# Designing a minibinder for an enterococcal sorbitol transporter subunit

The target is subunit IIA of the PTS glucitol/sorbitol transporter from Enterococcus.

Target sequence: MIEAKIIEIGNAAYQPEDNMLILFGPKATAGLKPYAIIQEIPDRYGISLKEGDSLVLGEQTYTIEHVGRLAAKNLQEIAHTVLLFAPVPGEVNIPNGIYLFPYALPQLKAGDQIIYPGGVNHGA

Starting binder, 86 residues: GLTVTAEVKDNKVKLTVTYNGKTYIFVLAPLAKRGKDVIIYEMDEKYITEEEEDPNANMVNIVEDGKNKLEVIFVVEGEEFEVTLN

A model of the two together, with the target as the first chain:
Amino acid sequence: MIEAKIIEIGNAAYQPEDNMLILFGPKATAGLKPYAIIQEIPDRYGISLKEGDSLVLGEQTYTIEHVGRLAAKNLQEIAHTVLLFAPVPGEVNIPNGIYLFPYALPQLKAGDQIIYPGGVNHGA
Amino acid sequence: GLTVTAEVKDNKVKLTVTYNGKTYIFVLAPLAKRGKDVIIYEMDEKYITEEEEDPNANMVNIVEDGKNKLEVIFVVEGEEFEVTLN
Repeated sequence: MIEAKIIEIGNAAYQPEDNMLILFGPKATAGLKPYAIIQEIPDRYGISLKEGDSLVLGEQTYTIEHVGRLAAKNLQEIAHTVLLFAPVPGEVNIPNGIYLFPYALPQLKAGDQIIYPGGVNHGA
Repeated sequence: GLTVTAEVKDNKVKLTVTYNGKTYIFVLAPLAKRGKDVIIYEMDEKYITEEEEDPNANMVNIVEDGKNKLEVIFVVEGEEFEVTLN
């Protein structure tokens, strides 16, 4: 498992009309940061993602229902992904998105931990 | 070195990056509208299949700050770049 730490939550990162959170590394642009959750992932290249894996956000555990084809790469290279707390749509797909169950946003704060799947023997 | 241009057309952004004599093209579609005039763009699913051989080009986030300013982060050849286009 690969640990991340939330270092900053933009003051508009939660949007009531969307069931998504935008995660990004510390080099997110000034224009993006107000709308994102900034994370640090020291061992980010060890992340691997597949359907059925667990993702821990603060104190809540989620099951991955779908992984966009760029999600692992974007997490590995710039700590970026889009988390979607909604059923996987039939025709809409977000290439760096991770679709999670249950369909409810977690309540996160700076200092909280995120735990990604992956590690030494996962072939990542 | 590095040259970056963008064309905004048909609700998409085409980003052309030239680095070390090679050209990389990213096509981005709107992900979300945030705040009063910000559009966050991500790689367009339909165009990733055509560029699968070069995953170095797949981390683009563009934020339009209501004044035709685009803030772009991308990785080419293992190097991360942040560029502002006006």

The site spans strand residues Met20, Ile22, Phe24 and Val82, a helical stretch from Leu70 to Ile78, and nearby loops. All structures and binding changes here are computed predictions, unconfirmed by measurement.

Each step alters the working design, the best so far. Swapped residues belong to the binder, and the residues they touch belong to the target.

## The helix and the central strands

What happens with glutamine in place of Pro55 and phenylalanine in place of Asn56? Pro55 grazes Lys73, and Asn56 has no steady partner.

Result: The pair outperforms the start in silico and becomes the working design. Phe56 lies against Lys73, Asn74, Glu77 and Ile78, while Gln55 makes no lasting contact. The ring probably helps by covering the helix, though binder Glu53 and Asp54 also gain salt bridges.

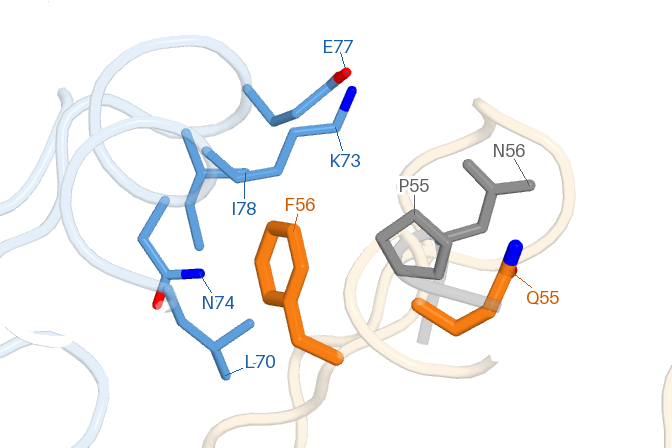
Phe56 and Gln55 near target Lys73, Asn74, Glu77 and Ile78, with the old binder overlaid on the new pose, old side chains gray, new ones orange and target residues blue. In every panel, a dashed line is a polar contact in that particular model; only those that persist from model to model count as bonds in the text.

How about leucine in place of Ile40 and aspartate in place of Asn58? Ile40 rests on Leu32 and Tyr35, and Asn58 hydrogen-bonds to His80.

Result: This underperforms in silico and is dropped. Asp58 keeps the bond, but Leu40 only brushes Ile22 and Leu32. Looser packing or the added charge could be responsible.

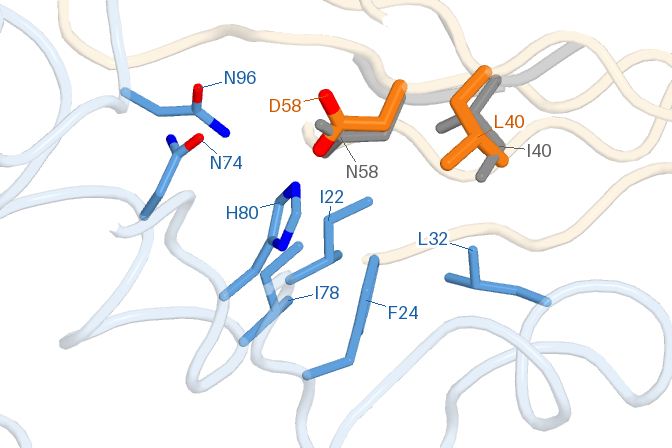
Leu40 and Asp58 near target Ile22, Leu32 and His80.

What follows from asparagine in place of Leu31 and leucine in place of Ile48? Leu31 sits among Met20, Ile22, Val82 and Ile94, while Ile48 meets Arg69, Leu70 and Pro95.

Result: The variant underperforms badly in silico and is discarded. Asn31 reaches only Ile94, and Leu48 loses Pro95 and a backbone hydrogen bond to Arg69. A polar amide likely suits the greasy patch poorly.

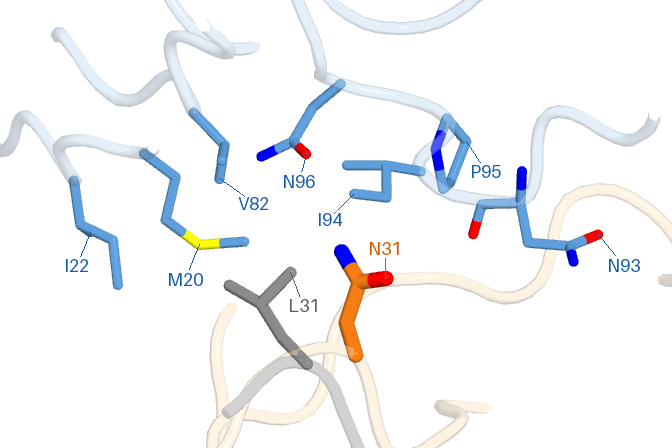
Asn31 near target Met20, Ile22, Val82 and Ile94.

What about histidine in place of Glu42 and valine in place of Met43? Glu42 hydrogen-bonds to His80 and Asn96, and Met43 leans on Leu70.

Result: In silico, it underperforms by a wide margin and is set aside. His42 touches Ile94 but makes neither bond, and the shorter Val43 misses Leu70. Either loss could matter.

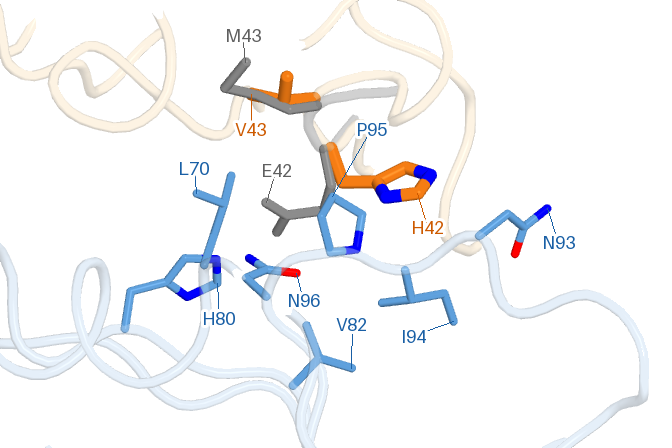
His42 and Val43 near target Leu70, His80, Ile94 and Asn96.

Suppose glutamate goes in place of Leu31 and alanine in place of Glu42? These hold the nonpolar patch and the His80 and Asn96 pair, respectively.

Result: The design greatly underperforms in silico and is not kept. The pose shifts, and Glu31 takes over both hydrogen bonds while Ala42 has no steady contact. Those bonds apparently cannot offset leaving Met20, Ile22 and Ile94.

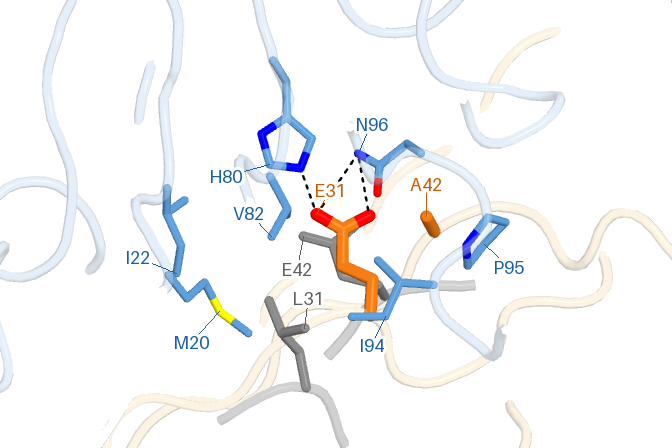
Glu31 and Ala42 near target Met20, Ile22, His80 and Asn96.

## Around Glu77 and Ile78

What comes of tyrosine in place of Val75 and valine in place of Glu80? Val75 skims Glu77 and Ile78, and Glu80 lies on Ile78.

Result: Together they outperform the working design in silico and are carried forward. Tyr75 reaches Lys73 and hydrogen-bonds to Glu77, while Val80 gives Ile78 a nonpolar partner. Both plausibly improve coverage of the helix.

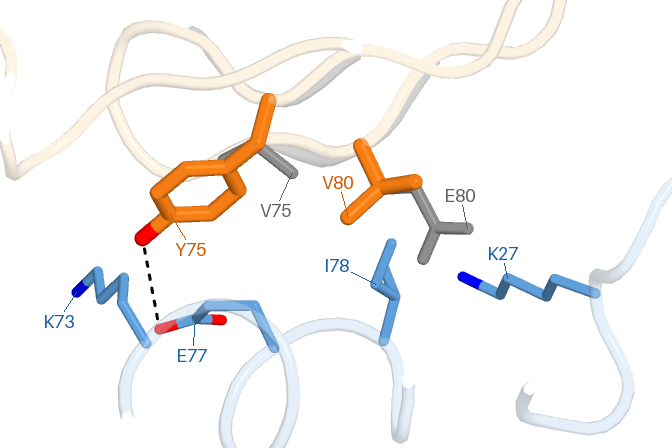
Tyr75 and Val80 near target Lys73, Glu77 and Ile78.

How does tyrosine in place of Phe56 fare, with tryptophan in place of Tyr75? Both existing rings touch Lys73 and Glu77, and Phe56 adds Asn74 and Ile78.

Result: This pairing underperforms in silico and is dropped. Trp75 occupies all four of Phe56's former partners, leaving Tyr56 just grazing Leu70. The enlarged rings may compete for one surface.

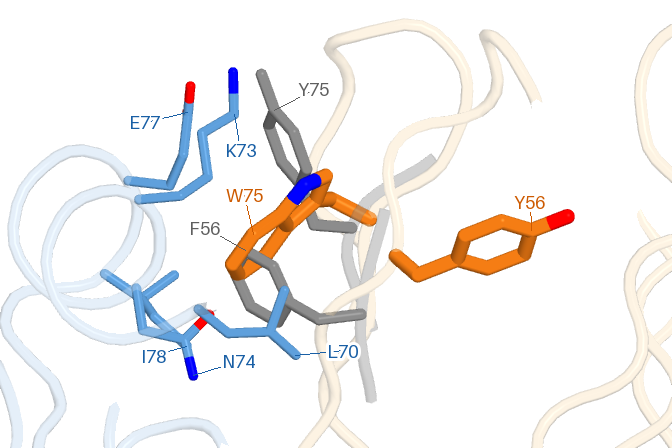
Tyr56 and Trp75 near target Leu70, Lys73, Asn74, Glu77 and Ile78.

And histidine in place of Asp44, with threonine in place of Tyr75? Asp44 hardly meets Pro95, while Tyr75 engages Lys73 and Glu77.

Result: It underperforms in silico, so the working design stands. His44 finds Asn93, but Thr75 scarcely reaches Glu77. Losing the ring's coverage is a likely cost.

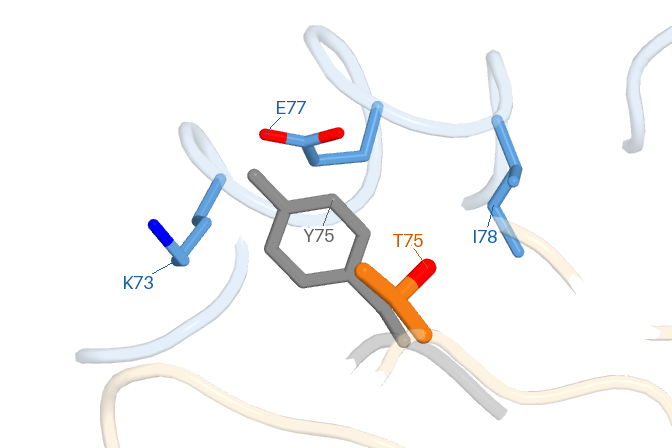
Thr75 near target Lys73, Glu77 and Ile78.

## The loops and the central strands

What happens with phenylalanine in place of Glu42 and aspartate in place of Glu45? Glu42 bonds to His80 and Asn96, and Glu45 forms a salt bridge with Arg69.

Result: The variant underperforms heavily in silico and is discarded. Asp45 keeps the bridge. Phe42 loses both bonds and settles on Val82, apparently crowding binder Leu31 away from most of its patch.

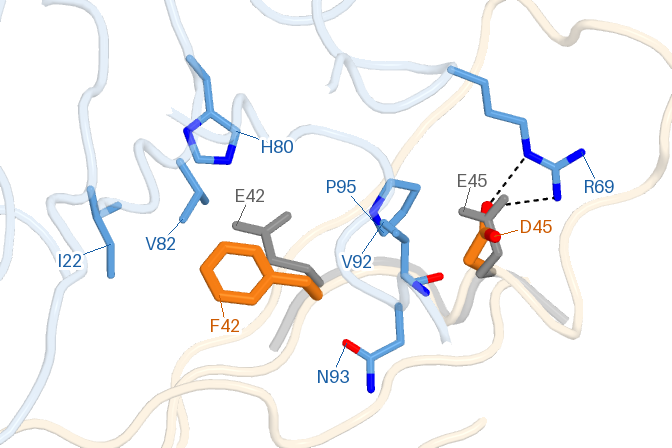
Phe42 and Asp45 near target Arg69, His80 and Val82.

What about methionine in place of Ile73 and aspartate in place of Glu82? Ile73 touches Phe24 and Thr29, and Glu82 also rests on Thr29.

Result: In silico, this outperforms the working design and replaces it. Met73 spans Phe24 and Ile78, while Asp82 nearly leaves Thr29. Methionine's flexible chain may fit better between those two nonpolar residues.

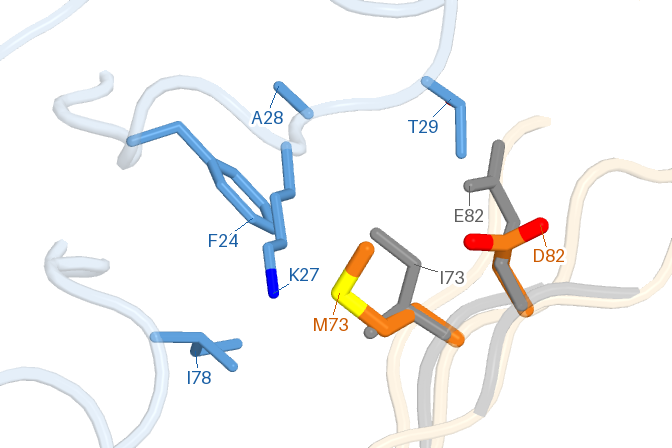
Met73 and Asp82 near target Phe24, Thr29 and Ile78.

Suppose aspartate goes in place of Glu42 and glutamate in place of Asp82? Glu42 still bonds to His80 and Asn96, and Asp82 skims Thr29.

Result: The pair underperforms sharply in silico and is set aside. Asp42 keeps both bonds and Glu82 regains Thr29, so their contacts do not explain the drop. A shorter reach at 42 may strain the fit, since binder Met73 loses Ile78 and binder Tyr75 loses Lys73.

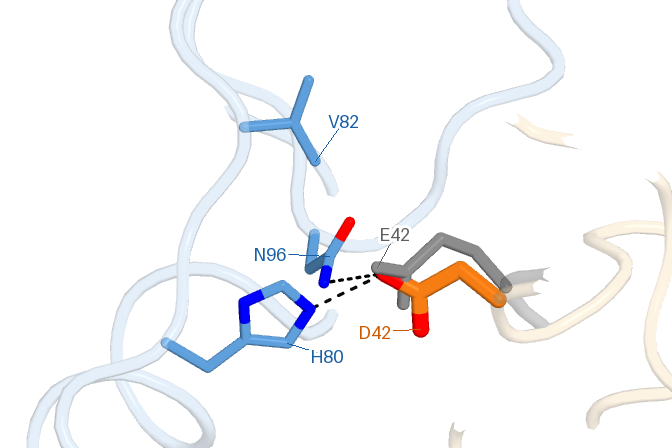
Asp42 near target His80, Val82 and Asn96.

What follows from isoleucine in place of Leu31 and asparagine in place of Ile40? Leu31 covers its four-residue patch, and Ile40 meets Ile22, Leu32 and Tyr35.

Result: This underperforms severely in silico and is not kept. Ile31 retains only Val82 and Ile94, and Asn40 only Ile22. Altered branching and added polarity probably both erode the packing.

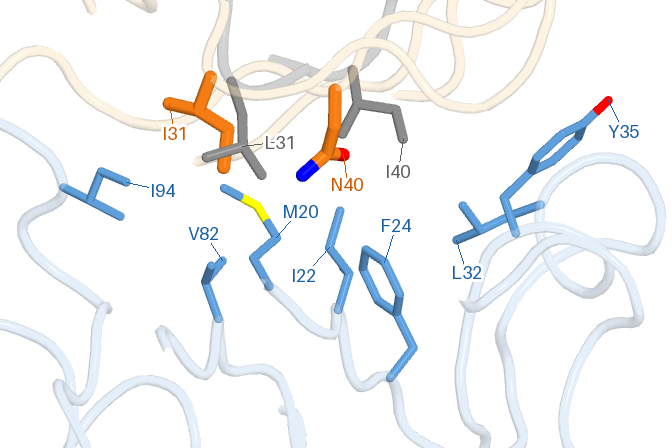
Ile31 and Asn40 near target Met20, Ile22, Leu32 and Tyr35.

## The rim of the site

How about glutamine in place of Glu45 and phenylalanine in place of Tyr75? Glu45 pairs with Arg69, and Tyr75 hydrogen-bonds to Glu77.

Result: The two designs roughly tie in silico, and the working design stays. Both polar links vanish, but Gln45 still touches Asn93 and Pro95, and Phe75 still covers Lys73 and Glu77. Packing seems to matter more at these positions.

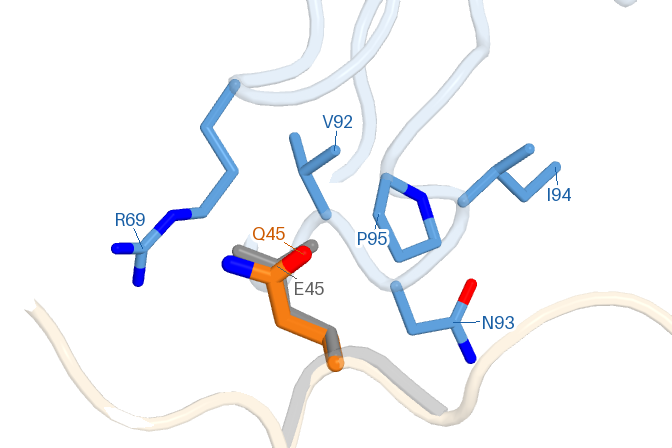
Gln45 near target Arg69, Asn93 and Pro95.

What comes of isoleucine in place of Val38 and alanine in place of Val80? The valines rest on Tyr35 and Ile78, respectively.

Result: In silico, the variant underperforms by far and is dropped. Ile38 keeps Tyr35, but Ala80 hardly reaches Ile78. Binder Leu31 and Ile40 each lose a partner, so the extra bulk at 38 may also disturb its neighbours.

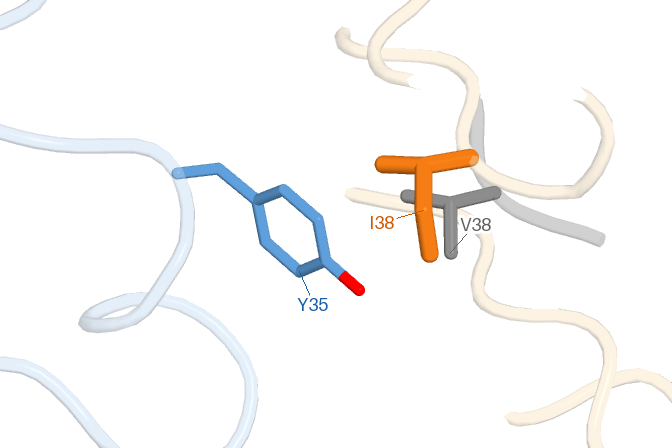
Ile38 beside target Tyr35.

And aspartate in place of Glu45, with valine in place of Ile48? Glu45 touches Arg69, Asn93 and Pro95, while Ile48 meets Arg69, Leu70 and Pro95.

Result: It performs about equally in silico and is not adopted. Both shorter residues keep those partners. This tolerance suggests that Phe42 caused the earlier loss when paired with Asp45.

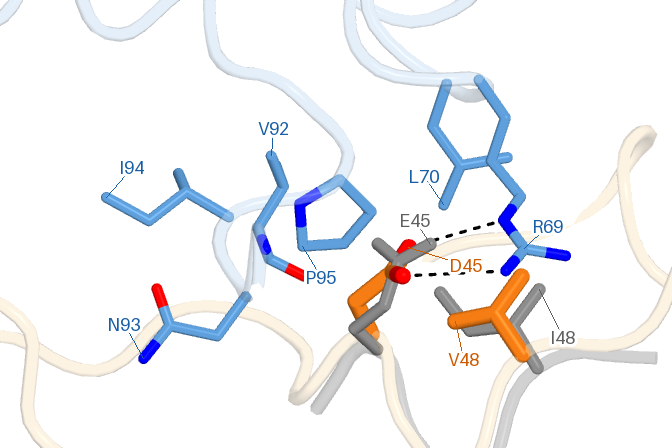
Asp45 and Val48 near target Arg69, Leu70, Asn93 and Pro95.

What happens with alanine in place of Val38 and lysine in place of Glu71? Val38 lies on Tyr35, and Glu71 hydrogen-bonds to Thr29 and the Gly31 backbone.

Result: The design underperforms steeply in silico and is discarded. Ala38 still touches Tyr35, but Lys71 merely rests on Gly31. Lysine cannot accept hydrogen bonds as glutamate does, which likely contributes.

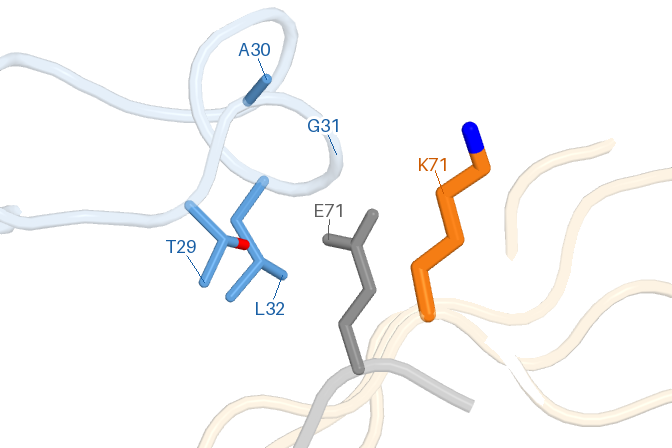
Lys71 near target Thr29 and Gly31.

## What the target wants

The best design carries Gln55, Phe56, Met73, Tyr75, Val80 and Asp82. It far outperforms the start in silico, with a confidently predicted interface.

Final binder: GLTVTAEVKDNKVKLTVTYNGKTYIFVLAPLAKRGKDVIIYEMDEKYITEEEEDQFANMVNIVEDGKNKLEVMFYVEGEVFDVTLN

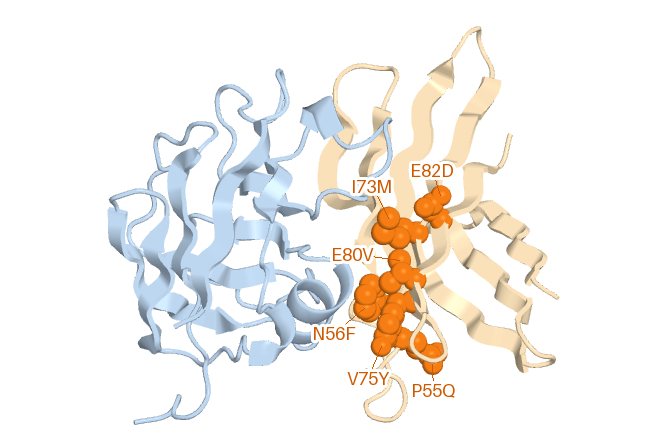
The final complex, target pale blue and binder pale orange, with side chains changed from the start as orange spheres.

Because swaps came in pairs, individual roles are inferred. The predictions favor binder Leu31 on the target's Met20, Ile22, Val82 and Ile94, flanked by binder Val38 and Ile40 near target Tyr35. They favor covering the target helix with binder Phe56, tyrosine or phenylalanine at 75, and Met73 and Val80 against target Ile78.

Among polar contacts, they favor binder Glu42 for target His80 and Asn96, and binder Glu71 for the target's Thr29 loop. Every variant replacing Leu31 or Glu42 is predicted to be far worse, even with a close chemical relative. Binder positions 45 and 48 appear more forgiving. The predictions argue against polar residues on the nonpolar patch, enlarging both helix-facing rings together, and shrinking the side chains at binder positions 75 and 80.